The target was very short patch repair endonuclease: MDIYSSDKRKDIMSKISGKEIKPEIVVRKFLFSQGFRYRKNVKYLPGKPDIVLKKHKVIIFVNGCFWHGHNCKAGKLPSTRKEFWENKIGNTGKRDFKNQAELAGLGWKVIVIWQCELKNKELKSERLQKLVEEIRS

The starting binder was this nanobody, numbered sequentially along its chain: EVQLVESGGGLVQAGESLRLSCAASGSSLSIATAGWYRQPPGKQREGVAAIASNGYIIYAESVKGRFAISKANAKNTVYLQMNSLRPEDTAVYYCKVWHRGRSYWGQGTQVTVSS

In silico complex, binder last:
């Protein structure tokens, strides 16, 4: 028997999905400030990309380091239930690769921004300036 | 119709390098996306690297900085340079080409990295 209400399940899934994570908003606000036009959360494209710059043929994913298996401190797996976490994060990595390869095959430039790159003011500034260069290159 | 032939696999020691080649026929790599996948012993096949027709490159996080994908359109061949090899890189490596909504796979080449 499911003991969670529909609204509680949505709330739990929202927190797990990361769709309301602050890093996505940071990137979108920056892009707007630089004069870029974009669409967000485009579900008909592989991977349902966070940000799509149609004019530049650019797709931007803003990824949480833990859930997407980034090779950084924040992406380190728990020592308990190691096989479970390796499988779960590994499956996400396989899906990420598949989606990014499909988008590349459709002619998109795919840019990934990691949560750890937006951690503090200095890192954020550096990463976002690099992002402008990546979009225009 | 489309055929992919991998070569360059073998047995090496940890820390050494190998270069894999995938020669394509029946499809032009100048208009296709090509990539490398691998299947470690007892595990599911996983993506390693891909290079799009426009030159954009994608790597799995586990190989960034160690592996390099490239292609030579004149030879219709895609390459995987594998540096700083580790025992966990042991797998059968497969070439894959995406073209006009279809995927084509090679037969695979064994890479074994001993400690």
């Amino acid at each position: 028997m499911d003991i969670y209400s529909s609204d509680k399940r949505k709330d739990i899934m929202s927190k797990i999905s990361g769709k309301e994570i602050k890093p996505e908003i940071v990137v979108r606000k920056f892009l707007f400030s630089q004069g870029f036009r974009y669409r967000k959360n485009v579900k008909y494209l592989p991977g349902k990309p966070d940000i799509v710059l149609k004019k530049h043929k650019v797709i931007i994913f803003v990824n949480g380091c833990f859930w997407h298996g980034h090779n950084c401190k924040a992406g380190k797996l728990p020592s308990t239930r190691k096989e479970f976490w390796e499988n779960k994060i590994g499956n996400t990595g396989k899906r990420d690769f598949k989606n990014q390869a499909e988008l590349a095959g459709l002619g998109w430039k795919v840019i990934v921004i990691w949560q750890c790159e937006l951690k503090n003011k200095e890192l954020k500034s550096e990463r976002l300036q690099k992002l402008v260069e990546e979009i225009r290159s | 119709e489309v055929q992919l032939v991998e070569s360059g696999g073998g047995l090496v020691q940890a820390g050494e390098s190998l270069r894999l080649s995938c020669a394509a026929s029946g499809s032009s790599l100048s208009i296709a996306t090509a990539g490398w996948y691998r299947q470690p012993p007892g595990k599911q096949r996983e993506g390693v690297a891909a290079i799009a027709s426009n030159g954009y490159i994608i790597y799995a996080e586990s190989v960034k900085g160690r592996f390099a994908i490239s292609k030579a359109n004149a030879k219709n061949t895609v390459y995987l340079q594998m540096n700083s090899l580790r025992p966990e890189d042991t797998a059968v490596y497969y070439c894959k080409v995406w073209h006009r909504g279809r995927s084509y796979w090679g037969q695979g080449t064994q890479v074994t990295v001993s400690s």

All structures and outcomes below were computed, and none was measured experimentally.

The first mutant carried the binder substitutions Ala32Ser and Thr33Ala in CDR1, Ala52Leu in CDR2 and His99Asp in CDR3. Ala52 had rested against target Ala104, Thr33 had grazed target Ala104 and Gly105, and the other two had no steady partner. The combination was predicted to impair binding. No reliable complex emerged, so contacts could not explain the loss.

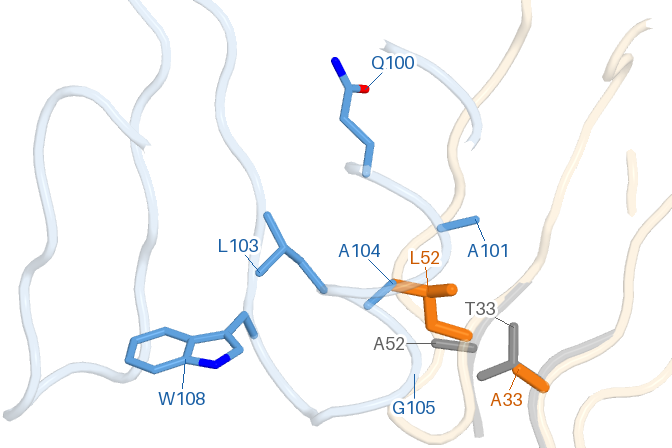
Ala52Leu and Thr33Ala overlaid on the parent's pose near target Ala104 and Gly105, with old side chains gray, new ones orange and target residues blue. These views use one predicted model apiece and draw its polar contacts as dashes; the description keeps to bonds found in a majority of the models.

Ala52Leu was then made alone, enlarging the side chain that lay against Ala104 in a target helix. The modelled interaction got weaker. The mutant could not be placed with confidence, but branched leucine may have fitted poorly against the helix in this parent.

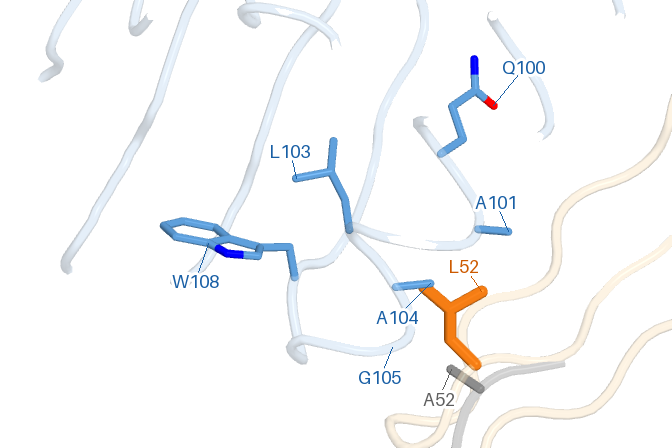
Ala52Leu overlaid on the parent's pose near target Ala104 and Trp108.

Thr33Gln, Ala50Val, Ala52Pro and Tyr59His altered the same contact along with three glancing ones: Thr33 with target Ala104 and Gly105, Ala50 with target Phe97 and Ala101, and Tyr59 with target Phe97. Predicted binding was severely impaired. No dependable pose resulted; crowding of the helix or distortion of CDR2 by proline may have contributed.

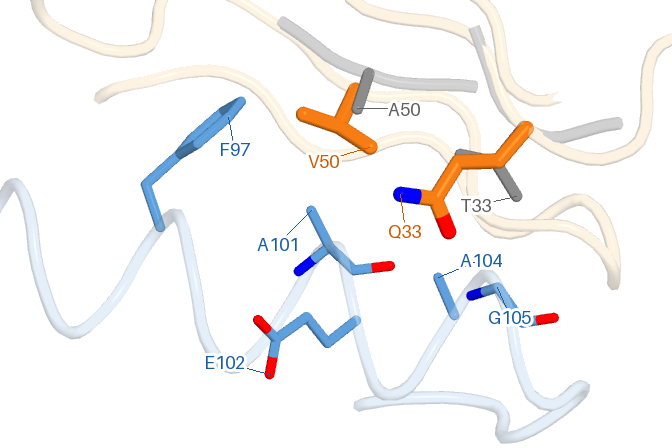
Thr33Gln and Ala50Val overlaid on the parent's pose near target Phe97, Ala101 and Ala104.

Thr33Ala was next paired with Tyr56Trp in CDR2. Thr33 had only skimmed the helix, whereas Tyr56 had lain along target strand residues Lys109 and Val110, hydrogen-bonding to the Val110 backbone. The pair was predicted to improve binding, and this mutant became the parent. Trp56 kept the hydrogen bond and met target Gln100 and Val110, while Ala33 took over from binder Ala52 in packing against target Ala104. A smaller residue at the helix and a broader ring at the strand plausibly fitted more closely, although their effects were not separated.

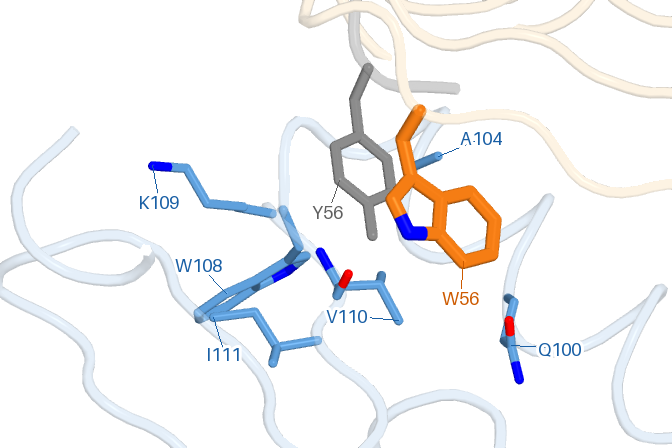
Tyr56Trp beside target Gln100, Lys109, Val110 and Ile111.

Ala52Met lengthened a side chain that now only brushed target Ala104. The modelled interaction got stronger, and the substitution was kept. Met52 reached across target Ala104, Gly107, Trp108 and Lys109, and binder Trp56 gained contact with target Ile111. Flexible, unbranched methionine probably followed the surface between helix and strand better than leucine had, though leucine was tested in a different parent.

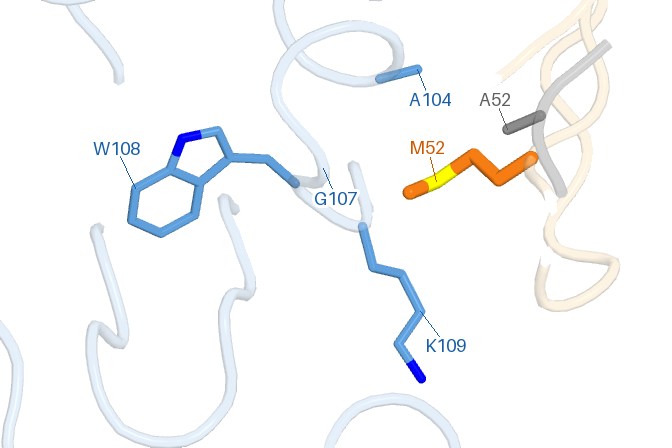
Ala52Met beside target Ala104, Gly107, Trp108 and Lys109.

Arg100Gly removed a CDR3 side chain with no lasting target contact. Predicted binding was essentially unchanged, and the parent was retained. Glycine found no partner either, suggesting that the arginine had contributed little.

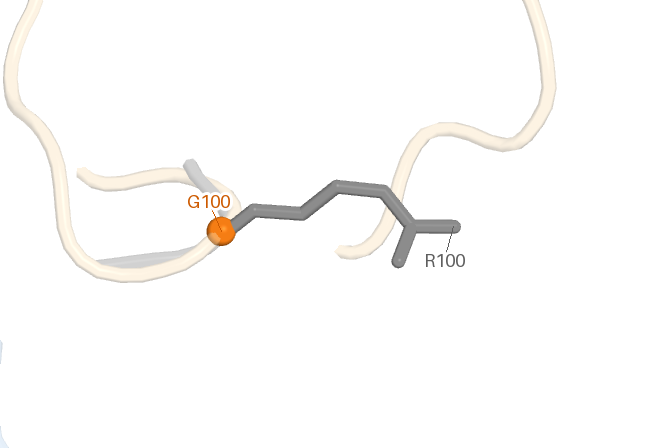
Arg100Gly, with no target residue near enough to be drawn.

Ala33Leu, Met52Lys, Ile58Val and Tyr59Trp were introduced together. Ala33 and Met52 had shared target Ala104, with Met52 extending to the adjoining loop and strand; Ile58 had pressed against target Phe97 and Gln100, and Tyr59 had grazed Phe97. The modelled interaction became much weaker. Without a trustworthy pose, excess bulk at position 33 and a charge at position 52 remained only candidate causes.

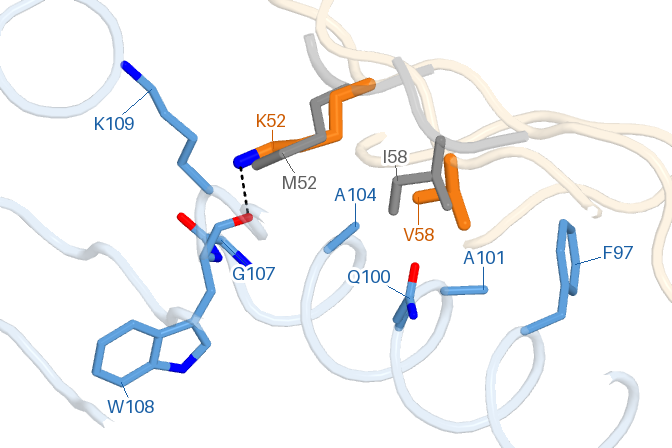
Met52Lys and Ile58Val near target Phe97, Gln100, Ala104 and Lys109.

Met52Ile and Trp56Asn replaced both the methionine spanning target Ala104 and Gly107 to Lys109 and the tryptophan covering target Lys109, Val110, Ile111 and Glu134. This was predicted to impair binding greatly. The binder's position became uncertain, perhaps because isoleucine lacked methionine's reach and asparagine offered far less surface than an indole ring.

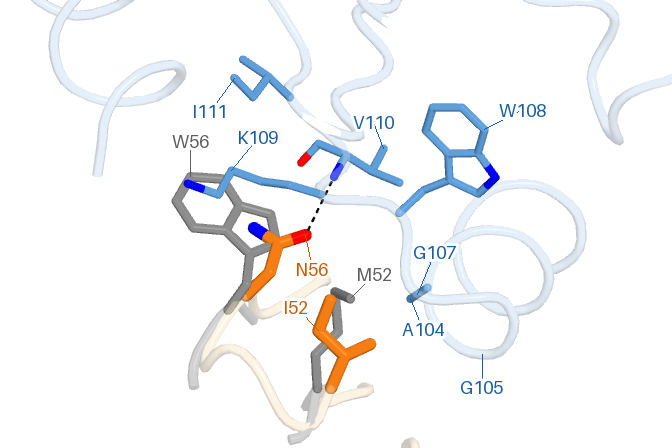
Trp56Asn and Met52Ile near target Ala104, Lys109, Val110 and Ile111.

Another mutant combined Trp56Tyr, Ile58Leu, Tyr59Ser and Trp98Glu. Trp56 had covered the target strand, Ile58 and, faintly, Tyr59 had touched target Phe97, and Trp98 in CDR3 had leaned on target Ala101 and Gly105. A much weaker interaction was computed, with no well-defined complex. Glutamate would probably be a poor replacement for an aromatic ring against those small, uncharged residues, but its effect was not isolated.

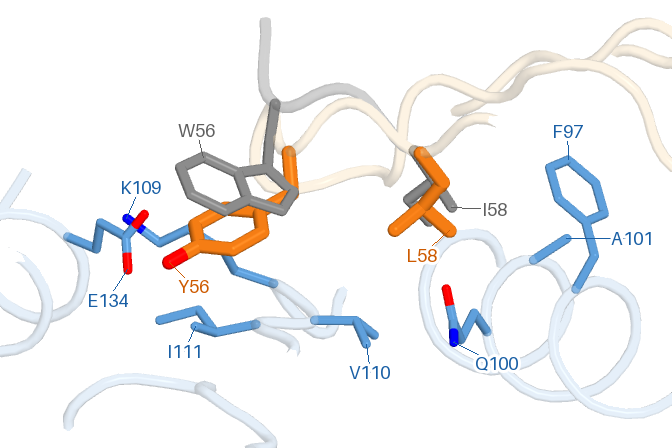
Trp56Tyr and Ile58Leu overlaid on the parent's pose near target Phe97, Gln100, Val110 and Ile111.

Ala32Ser, Ala33Ser, Met52Phe and Trp56Tyr came next. Ala32 had brushed target Ala104 and Gly105, Ala33 and Met52 had both met Ala104, and Trp56 had bonded to the target Val110 backbone. Together they were predicted to impair binding sharply. No pose was reliable; a polar group at 33, a rigid ring at 52 or a smaller ring at 56 could each have spoiled the fit.

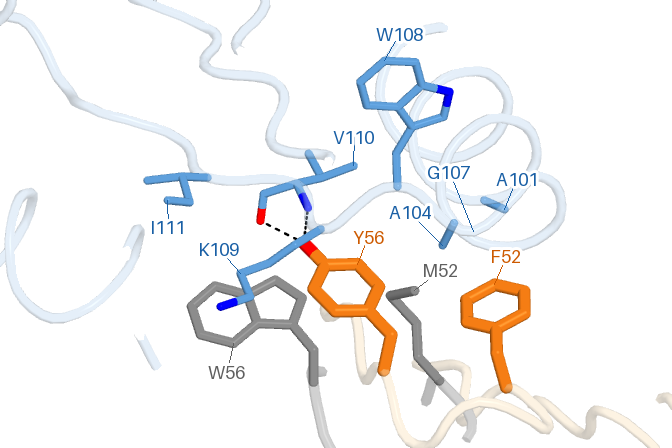
Trp56Tyr and Met52Phe near target Ala104, Trp108, Lys109 and Val110.

Ala32Ser was then combined with Ile57Ala, Arg100Gly and Gly101Ala. Of the replaced residues, only Ala32 had reached the target, lightly, at Ala104 and Gly105. The modelled interaction strengthened, and all four substitutions passed into the parent. Ser32 packed against target Gly105 and hydrogen-bonded to its backbone, while binder Gly100 made a backbone-to-backbone hydrogen bond with the same residue. Binder Ala101 grazed target Leu106, and Ala57 had no steady contact. Elsewhere, Ile58 gained target Ala101, and Trp56 lost its packing against target Val110 but kept the hydrogen bond. The new bonds to exposed backbone at the helix end were a likely source of the gain. Since Arg100Gly alone had been neutral, any benefit from it apparently depended on the accompanying substitutions.

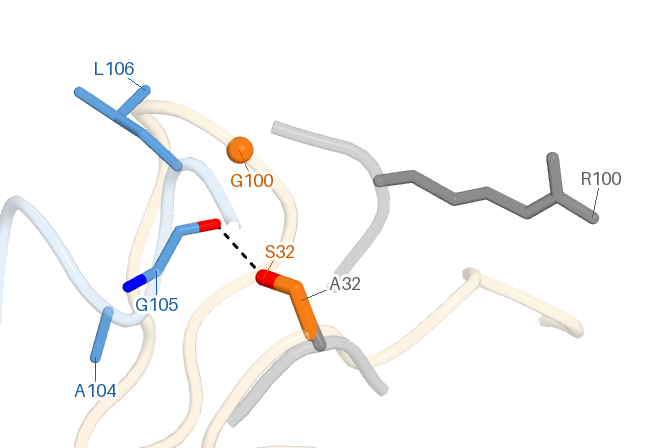
Ala32Ser and Arg100Gly beside target Ala104, Gly105 and Leu106.

Ile58Leu moved the branch point of a side chain lying against target Phe97, Gln100 and Ala101. The modelled interaction stayed about the same, and the substitution was not adopted. Leu58 touched target Gln100 and Val110, seemingly trading one set of nonpolar contacts for a comparable one.

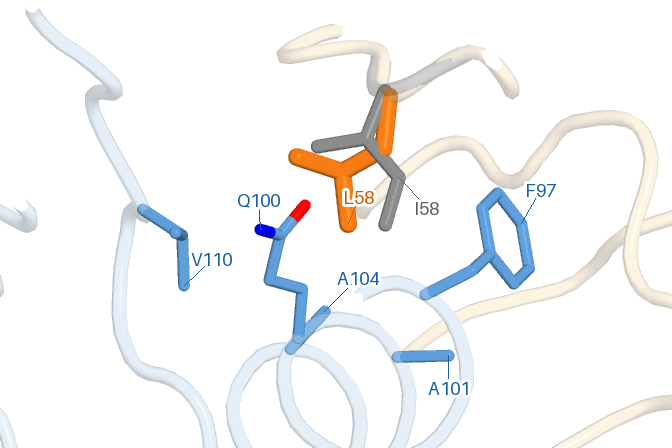
Ile58Leu near target Phe97, Gln100, Ala101 and Val110.

Met52Lys, this time alone, replaced the residue that bridged target Ala104, Gly107, Trp108 and Lys109. It was predicted to impair binding. Lysine packed against three of these and hydrogen-bonded to the Gly107 backbone, but binder Trp56 lost target Ile111. The extra bond probably did not repay the cost of partly burying a positive charge near target Lys109.

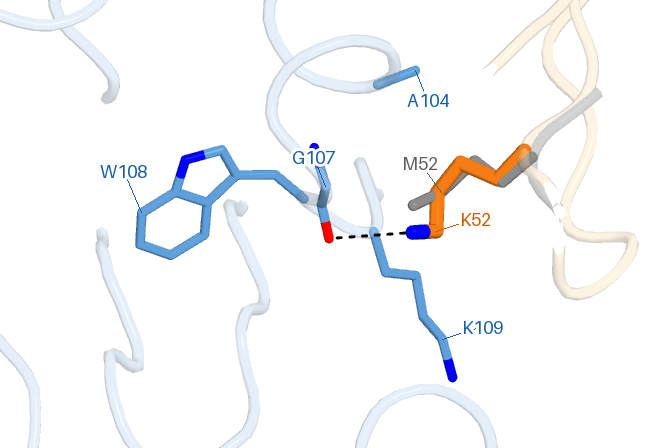
Met52Lys beside target Ala104, Gly107, Trp108 and Lys109.

Ser32Thr, Ala33Pro, Tyr59Ser and Gly100Ile were made together. Ser32 and Gly100 had supplied the hydrogen bonds to target Gly105, Ala33 had sat against target Ala104, and Tyr59 had skimmed target Phe97. The computed interaction weakened substantially. No convincing complex was obtained, possibly because bulkier or more constrained residues disturbed the loops around the helix end.

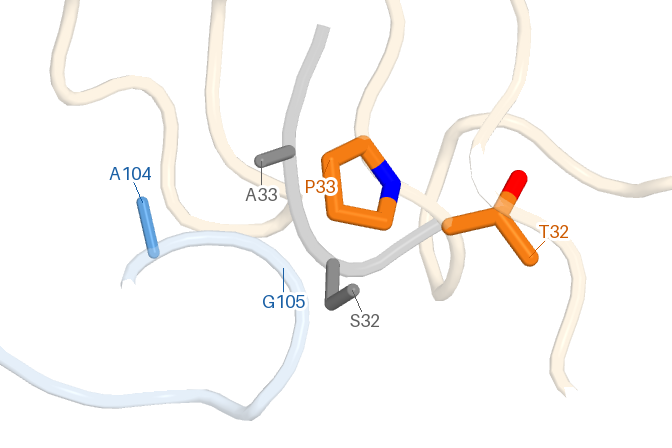
Ala33Pro and Ser32Thr near target Ala104 and Gly105.

Asn54Arg in CDR2 and Ala101Asp in CDR3 changed residues that had lightly touched target Lys109 and Leu106, respectively. Binding was predicted to be heavily impaired. Arg54 lay close to the like charge of target Lys109, and Asp101 had no steady partner. Binder Ser32 lost its bond and packing with target Gly105, and Met52 lost target Gly107. Repulsion may have shifted the binder, although the aspartate could also have contributed.

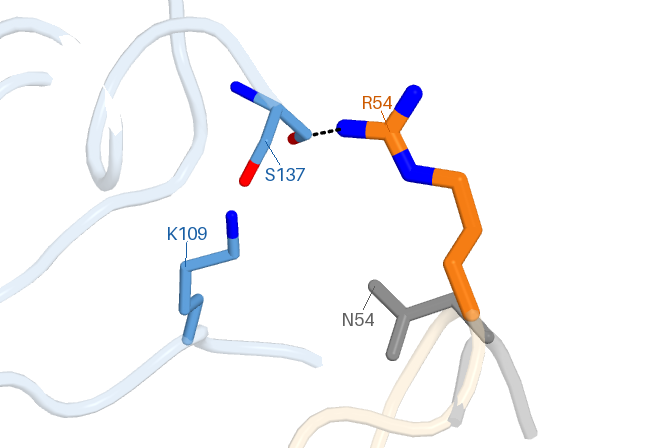
Asn54Arg near target Lys109 and Ser137.

The best design carried Ala32Ser, Thr33Ala, Ala52Met, Tyr56Trp, Ile57Ala, Arg100Gly and Gly101Ala. Its interface was modelled with confidence, and its predicted binding was far stronger than that of the starting nanobody.

Its sequence was: EVQLVESGGGLVQAGESLRLSCAASGSSLSISAAGWYRQPPGKQREGVAAIMSNGWAIYAESVKGRFAISKANAKNTVYLQMNSLRPEDTAVYYCKVWHGARSYWGQGTQVTVSS

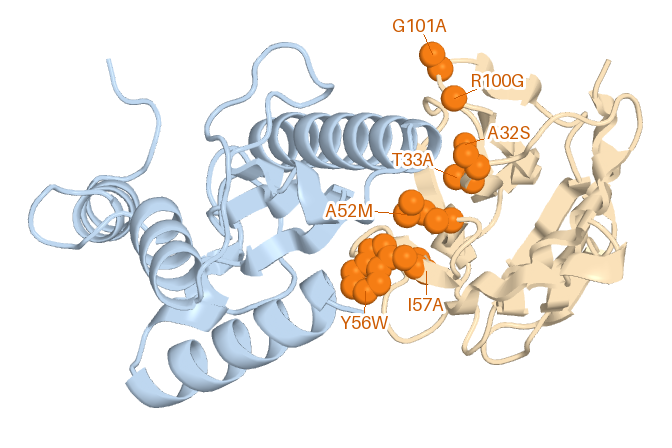
The final complex, with the target pale blue, the binder pale orange and side chains differing from the start as orange spheres.

Overall, the predictions favored a binder that covered the target helix from Phe97 to Gly105 and the neighboring strand. In CDR2, this meant flexible, uncharged methionine at 52; tryptophan at 56, against target Lys109, Ile111 and Glu134 and bonded to the Val110 backbone; and isoleucine or leucine at 58. At the helix end, they favored small binder residues, with Ala33 against target Ala104 and with Ser32 and Gly100 bonded to target Gly105, although these, like Trp56, were gained only in combinations. Binder Trp98 also covered the helix, while framework Tyr37, Glu46 and Glu61 met target Phe97, Lys94 and Trp114, respectively. The predictions disfavored lysine at 52, as well as leucine there in the starting design. Less directly, the combined mutants argued against bulk or proline at 33, smaller residues at 56, an acid at 98 and positive charge near target Lys109.